How can a small helical protein grip a surface made largely of oily and aromatic side chains on β-strands, with polar and charged groups in the neighboring loops? That is the problem posed by this site on phospholipase A1 from Gammaproteobacteria. Every structure and binding outcome here is computed, not measured.

The target sequence: MKRVNDDLDVAQINQICTQIEALSRGSNGALTERLQRERTTAFSPYVITPHRMNYILVASYTSGYNERAYESSTLIDPQQQVEAKMQMSFKVPINYAPILKYGDGLYFGMTMQSWWQVYSDLYSKPFRETNYQPEIFYFHPTKWQLLNTTTNLLVGLEHQSNGRELPLSRSWNRFYLAVLVEHKDWVLHFRPWWRLPESRKKSADDPSGDDNPDIAKYMGYWEFSGAYRINKNLQSQFLMRYNINSGKGAIEAGLTFPIWGRLRGYVQAHSGYGESLIDYDHSQNRLSIGIALTDLL

The starting minibinder, 77 residues long: SVLRQLAIIQVIFGFFMFIRFKVYDPEKIKILWDILEYLITADEDDYEKDFLLLMKVFKVKEEIEEMYKEKERRKRQ

The predicted pose of the binder on its target:
């Protein structure tokens, strides 16, 4: 039930109470059972929660952009090495009752990342790059408790694309499994994946087919990430990828600290490939500072 | 809540629009700041108030865009 106390008048409150009393008098219809179940489930189908970190890195400096990717476009303005980087991520449960085990769930998740040339003097406003990453996943809590840890299993399907036209279009689809190990002060997350196949393009102008057939060479087949509560004020995070066959990978690390109310300061460093989809085949070093909106642990 | 986080992001985007478009309006700046302060410091969840504030932020952002369009129109005269 939504929280609506500030805008209700007495007549509306009385109407709600009358409806509640009617339900309490033992209406046995399917609607009544559904409403009761919705009120008593561990998940509401309409509750939106954070999925990945939510942040705005107001100043993000990179050693360089993937200039080769942009050379084939006549519509892209020259780019500055300092920009803003932001991420918004949420999830919504699809089920309203346990599926296989109490505490499990099926979720729709959505992550958006954007890189905005906000400090450029150019009048054009398109973001330099925006990555969209919708996913559907099943979360399964286990009873495996080893050394005061809790282990959880995830299986999911995800899409990632930048929504650009050729020749800047990038996209791929993955099936993944993941193991999440939690402790009071830390979490570790290992997420191997398999890329879903796409047909090759028949020509450079083909709007269908694989925009980036070599993406696995740079992004690899797994991601290892985690977070650690250093103390009550400081938390650190890391993410790494590595493809042993190509020798290509990436590492990202971050630190959050309190600044004001629910805002946390956030410093992030990245080195390697795939900072964004347009940069999947470009290695860069990036140092960023800003704010985080999500509690990590 | 995710709604509150989205609202905070949109307020900060609004401040960026002043920087990017090089327009200035102290009343709109104060409105965005007051909304931000509430969203950062409020203890209790109030989804309906957060939604109304998000809508107000979108309206302020539209007004900033209109300020930019008018500035560009005057340059062409």
């Amino acid at each position: 039930m939504k929280r609506v106390n500030d805008d209700l008048d007495v007549a509306q409150i009385n109407q709600i109470c009358t409806q509640i009393e009617a339900l309490s008098r033992g209406s046995n219809g399917a609607l009544t059972e559904r409403l009761q179940r919705e009120r008593t489930t561990a998940f509401s189908p309409y509750v939106i929660t954070p999925h990945r970190m939510n942040y705005i890195l107001v100043a993000s400096y990179t050693s360089g952009y993937n200039e080769r990717a942009y050379e084939s476009s006549t519509l892209i303005d020259p780019q500055q090495q300092v920009e803003a980087k932001m991420q918004m991520s949420f999830k919504v449960p699809i089920n309203y009752a346990p599926i296989l085990k109490y505490g499990d769930g099926l979720y729709f998740g959505m992550t958006m990342q954007s890189w905005w040339q906000v400090y450029s003097d150019l009048y054009s406003k398109p973001f330099r790059e925006t990555n969209y990453q919708p996913e559907i996943f099943y979360f399964h809590p286990t009873k495996w408790q080893l050394l005061n840890t809790t282990t959880n299993l995830l299986v999911g399907l995800e899409h990632q694309s930048n929504g650009r036209e050729l020749p800047l279009s990038r996209s791929w689809n993955r099936f993944y499994l993941a193991v999440l190990v939690e402790h009071k002060d830390w979490v570790l997350h290992f997420r191997p994946w398999w890329r879903l196949p796409e047909s090759r393009k028949k020509s450079a102008d083909d709007p269908s087919g694989d925009d980036n057939p070599d993406i696995a060479k740079y992004m690899g087949y797994w991601e290892f990430s985690g977070a650690y509560r250093i103390n009550k004020n400081l938390q650190s995070q890391f993410l790494m990828r590595y493809n042993i066959n190509s020798g290509k990978g990436a590492i990202e690390a971050g630190l959050t600290f309190p600044i004001w109310g629910r805002l946390r300061g956030y410093v992030q460093a990245h080195s390697g490939y795939g900072e964004s989809l347009i940069d999947y085949d470009h290695s860069q070093n990036r140092l960023s500072i800003g704010i985080a909106l999500t509690d990590l642990l | 809540s995710v709604l509150r986080q989205l609202a905070i992001i949109q307020v900060i985007f609004g401040f960026f629009m002043f920087i990017r478009f090089k327009v200035y309006d102290p009343e709109k700046i104060k409105i965005l700041w007051d909304i931000l302060e509430y969203l950062i410091t409020a203890d209790e969840d109030d989804y309906e108030k957060d939604f109304l504030l998000l809508m107000k932020v979108f309206k302020v952002k539209e007004e900033i865009e209109e300020m930019y369009k008018e500035k560009e129109r005057r340059k062409r005269q």

Each step modifies the parent, the best design so far, and is compared with it.

What does Q5L/E48L do? Binder Q5, in helix 1, hydrogen-bonds to target N54 and the L293 backbone; E48, in helix 3, has no steady contact.

Prediction: A large loss, with no reliable placement of the binder, so the parent stays. Leucine may suit these polar partners poorly, though E48L could also be responsible.

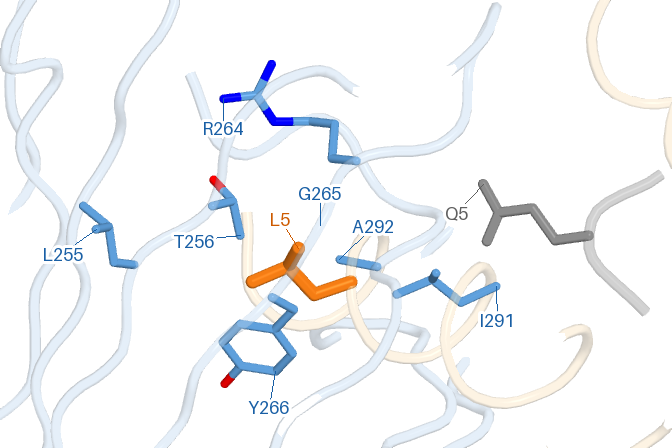
Q5L overlaid on the parent's pose near target I291 and A292, with the old side chain gray, the new one orange and target residues blue. These views use one predicted model apiece and draw its polar contacts as dashes; the text counts only contacts that most of the models share.

What about R20I? This helix 1 arginine lies against target W116, V118 and Y123 and hydrogen-bonds to the L122 backbone.

Prediction: Affinity is expected to fall sharply, and R20 remains. No convincing complex forms, perhaps because short, branched isoleucine lacks both the reach and the hydrogen-bond donor.

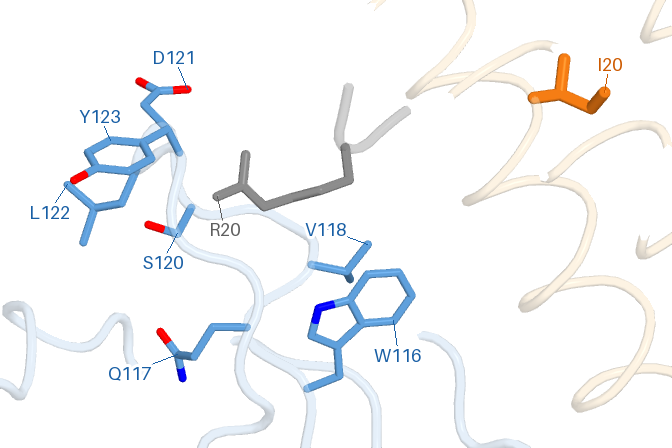
R20I overlaid on the parent's pose, beside target W116, V118, L122 and Y123.

How does F13M fare, replacing a helix 1 ring that touches target W116 and F127?

Prediction: The variant is superior by the score and becomes the parent. M13 contacts target M86 and W116, while binder I9 loses target I56. A flexible chain may fit here more easily than a rigid ring.

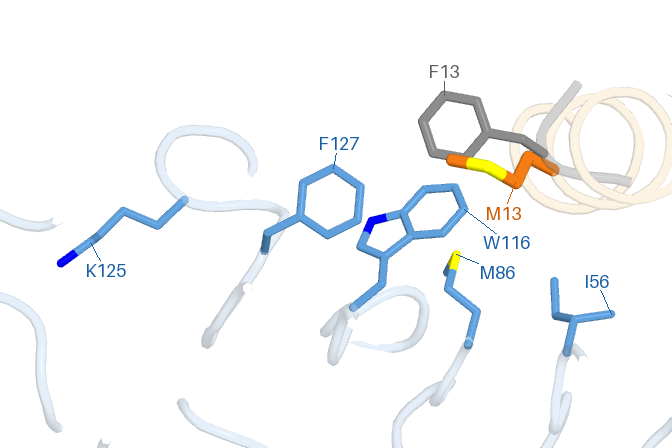
F13M among target M86, W116 and F127.

What follows from I8L/D43K? Binder I8, in helix 1, rests against target R262 and L293; loop residue D43 only grazes R262.

Prediction: Modelled affinity is lower, and neither substitution is kept. The binder shifts, with L8 retaining only L293 and K43 still grazing R262. Altered branching or added positive charge near the arginine could be the cause.

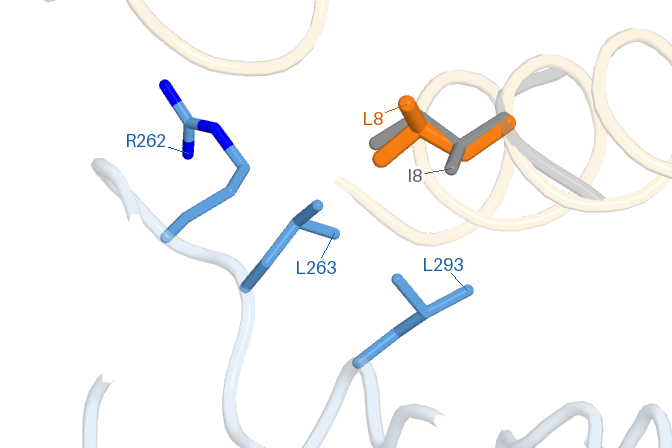
I8L near target R262, L263 and L293, with the parent overlaid on the new pose.

And I8S/I12T? Along helix 1, I8 touches target R262 and L293, and I12 touches target I56 and I291.

Prediction: The pair is predicted to be very harmful and is dropped. The binder's position becomes uncertain, plausibly because small hydroxyl-bearing side chains cover this oily patch poorly.

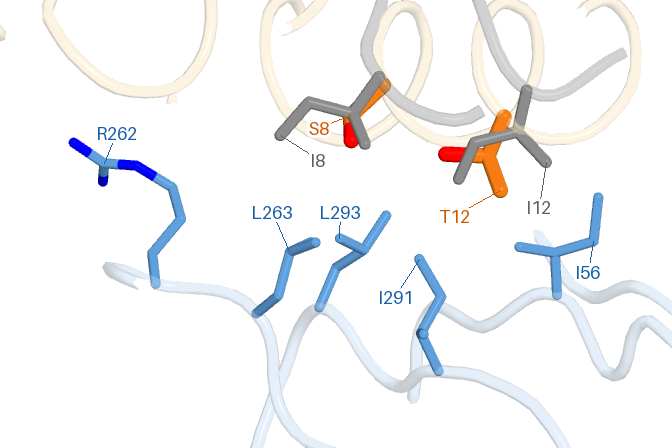
I8S/I12T overlaid on the parent's pose, near target I56, R262, I291 and L293.

What happens with I40F in helix 2? Binder I40 nestles against target W260, G261 and L263, while its backbone hydrogen-bonds to R262.

Prediction: The variant is far inferior by the score, so the parent stands. No dependable arrangement emerges; the ring probably crowds a spot where the backbones approach closely.

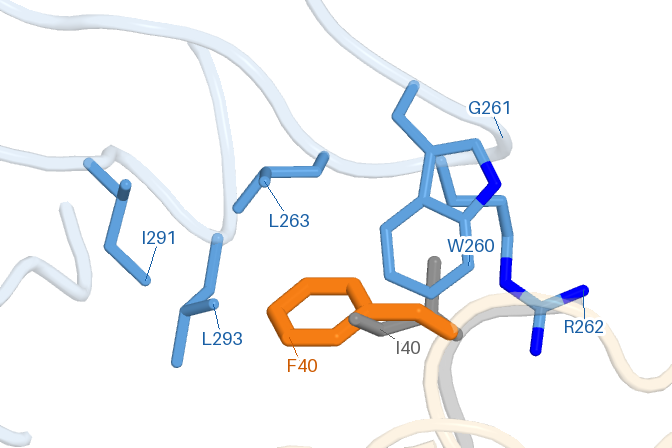
I40F beside target W260, G261, R262 and L263.

How about L39P/A42L? Binder L39, in helix 2, and A42, in the following loop, both hydrogen-bond to target R262 through their backbones.

Prediction: A loss, and the pair is set aside. Both bonds disappear as the binder shifts: P39 merely brushes R262, and L42 leans against it. Binder R4 and I8 also lose R262, and I12 loses target I291. Either substitution might distort the end of the helix.

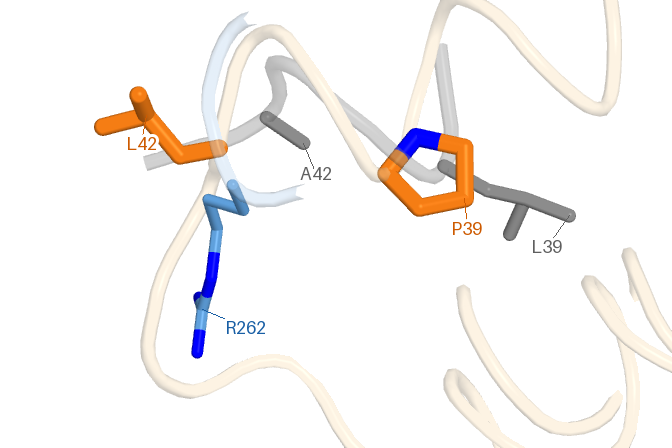
L39P/A42L beside target R262.

Where does L6F/R20K lead? In the parent's helix 1, L6 touches target M88 and R20 now touches just V118.

Prediction: Computed affinity rises, and both substitutions are carried forward. F6 keeps M88; K20 contacts target W116, V118 and Y123 and hydrogen-bonds to the Q117 backbone. Binder M13 also reaches target F127. A broader surface against methionine or a better-placed donor may help, but this step cannot separate them.

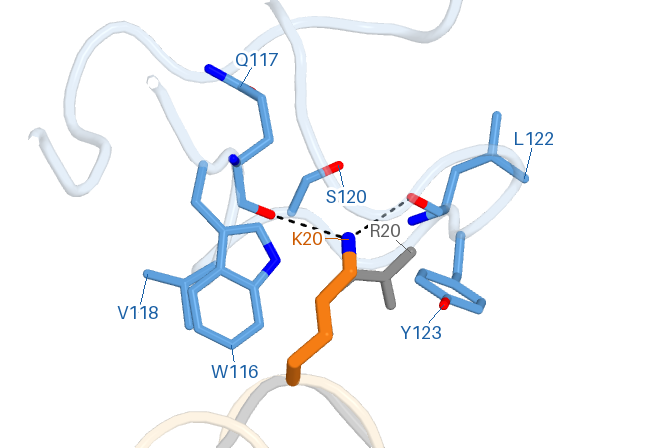
R20K near target W116, Q117, V118 and Y123, with the parent overlaid on the new pose.

What does F21W do at a helix 1 position with no consistent target contact?

Prediction: It is predicted to be harmless but brings no gain, so F21 stays. W21 likewise finds no steady partner, which probably explains the tie. Elsewhere, binder F6 gains target S89, and I40 loses a backbone hydrogen bond to target R262.

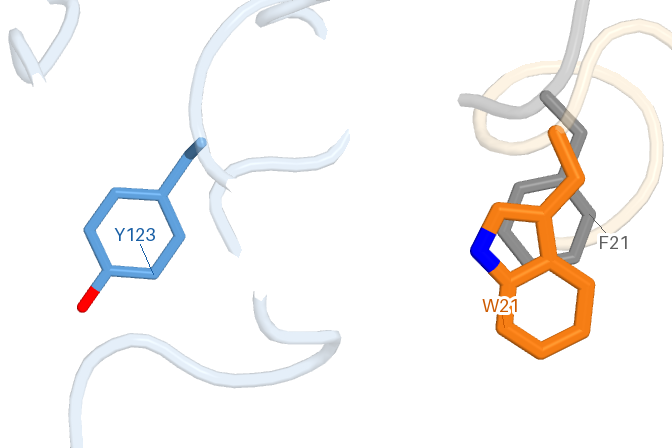
F21W with target Y123.

What should we expect of M13E/D34I? Binder M13 sits among target M86, W116 and F127; D34, in helix 2, has no regular partner.

Prediction: A large loss that leaves the parent in place. The variant has no credible bound arrangement. Burying a carboxylate among nonpolar groups is the likely cost, although D34I is not tested alone.

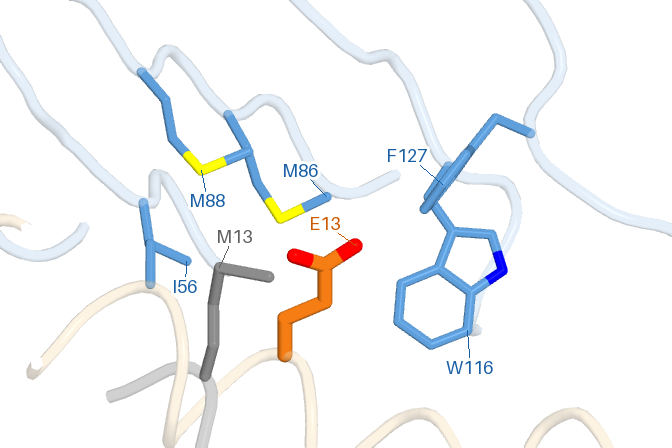
M13E among target M86, W116 and F127.

How does Q5T/K22R compare? Binder Q5 hydrogen-bonds to target N54, T294 and the L293 backbone, and loop residue K22 forms a salt bridge with target D121.

Prediction: Modelled affinity is about the same, and the parent is retained. T5 touches N54 and L293 without those hydrogen bonds; R22 keeps the bridge and bonds to the target's Y119 backbone. Binder I9 gains target I56, while M13 loses F127. The changes may offset each other, or glutamine's bonds may be dispensable.

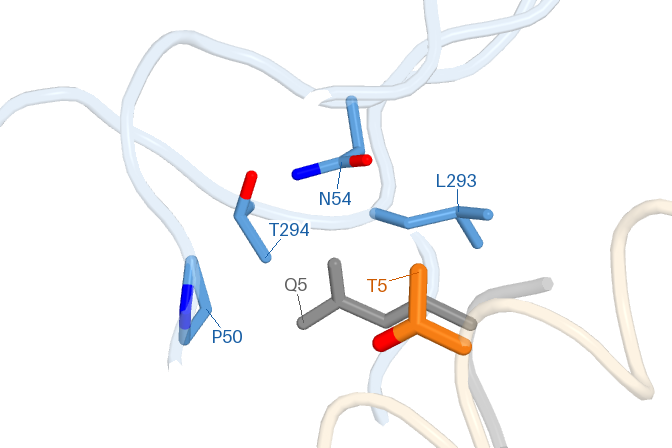
Q5T near target N54, L293 and T294.

What comes of I9M/I40A? Binder I9, in helix 1, touches target M88 and L293; I40 meets target W260, G261 and L263, with backbone bonds to R262.

Prediction: A gain, making this the new parent. M9 keeps the same partners. A40 loses G261 and a bond to R262 but retains W260, L263 and the backbone-to-backbone bond. Binder I8 now reaches target L263, and L36 reaches W260. Alanine may let the helices settle closer, though methionine could share the credit.

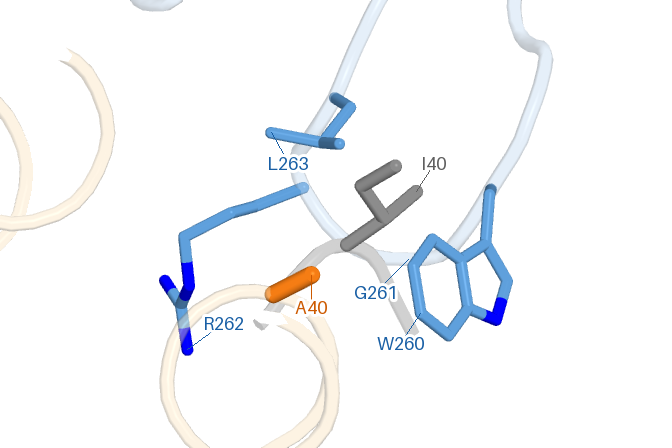
I40A beside target W260, G261, R262 and L263.

And K20E/A40I? Binder K20 touches target W116 and V118 and bonds to the Q117 and S120 backbones; A40 meets target W260, L263 and the R262 backbone.

Prediction: Computed affinity falls steeply, and both substitutions are discarded. E20 retains only W116. I40 recovers its earlier contacts and binder I12 gains target I291, but I8 loses L263 and L36 loses W260. Glutamate's inability to donate hydrogen bonds to backbone carbonyls probably matters, and the restored bulk may contribute.

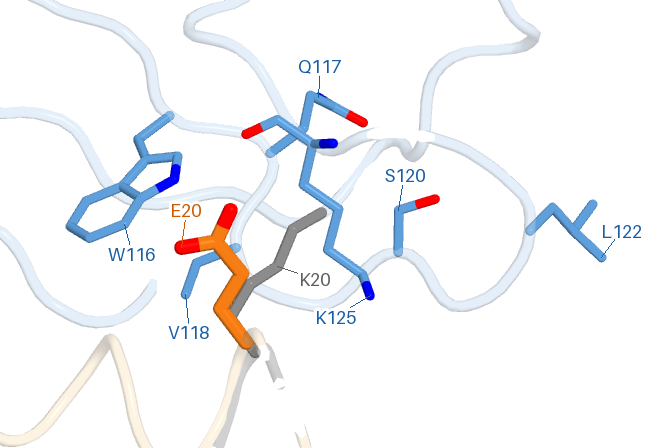
K20E near target W116, Q117, V118 and S120.

What does Q5D do, given glutamine's hydrogen bonds to target N54, T294 and the L293 backbone?

Prediction: The variant is level by the score, so Q5 stays. D5 bonds to N54, touches L293 and forms a salt bridge with target R262, while binder Y47 gains target F43. Binder L39 and A42 lose their backbone bonds to R262, suggesting that the arginine simply trades partners.

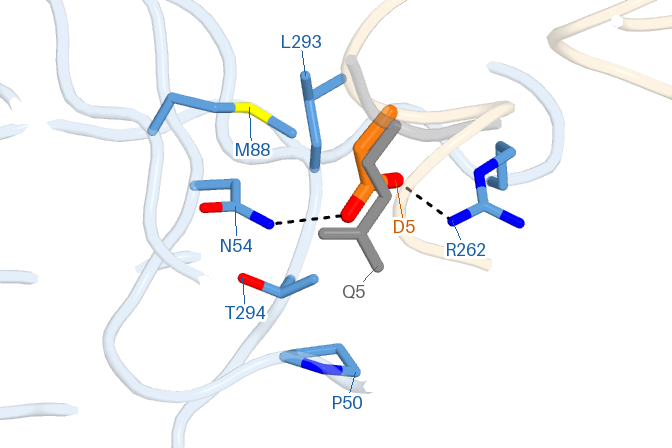
Q5D near target N54, R262, L293 and T294.

How does F16L fare, where the helix 1 ring contacts target I56, V58, W116 and V118?

Prediction: It is predicted to be helpful and is kept. L16 touches only V58 and W116, but binder M9 gains target I56 and I12 gains I291. The smaller side chain may allow its neighbors to seat better.

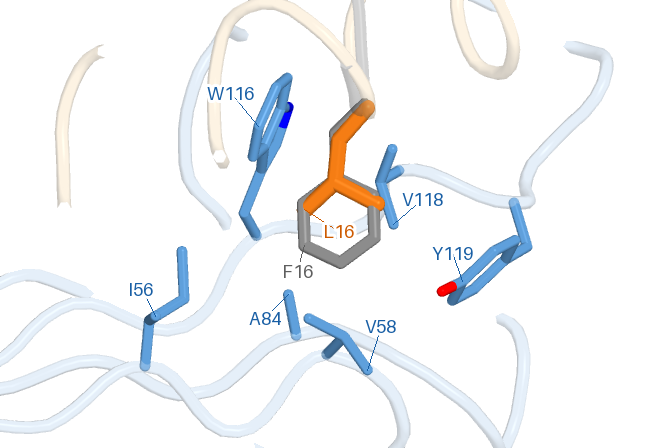
F16L among target I56, V58, W116 and V118.

The best design overall carries L6F/I9M/F13M/F16L/R20K/I40A and is far superior to the start by the score, with a confidently predicted interface.

Its sequence: SVLRQFAIMQVIMGFLMFIKFKVYDPEKIKILWDILEYLATADEDDYEKDFLLLMKVFKVKEEIEEMYKEKERRKRQ

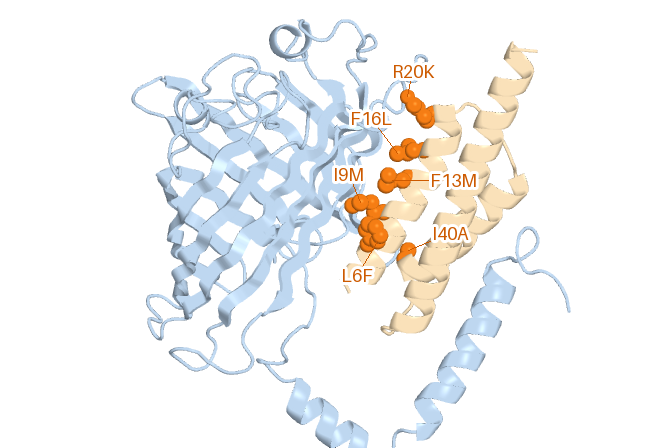
The final complex, with the target pale blue, the binder pale orange and side chains that differ from the start as orange spheres.

What, then, does this target want? The predictions favor a nonpolar face on binder helix 1, with F6, I8, M9, I12, M13 and L16 covering the surface around target I56, M88, W116 and L293. At positions 13 and 16, methionine and leucine respectively are preferred to phenylalanine. Position 20 favors a long, positive hydrogen-bond donor, and a positive residue at 22 pairs with target D121. Position 5 appears to accept several polar side chains.

On helix 2, the favored design has a small residue at 40 beside target W260, and backbone groups at 39, 40 and 42 bonded to target R262. The predictions argue against phenylalanine at 40 and isoleucine at 20. With less certainty, because the substitutions come in pairs, they also discourage glutamate at 13 or 20, small polar residues at 8 and 12, leucine at 5, and proline at 39 alongside a bulkier 42.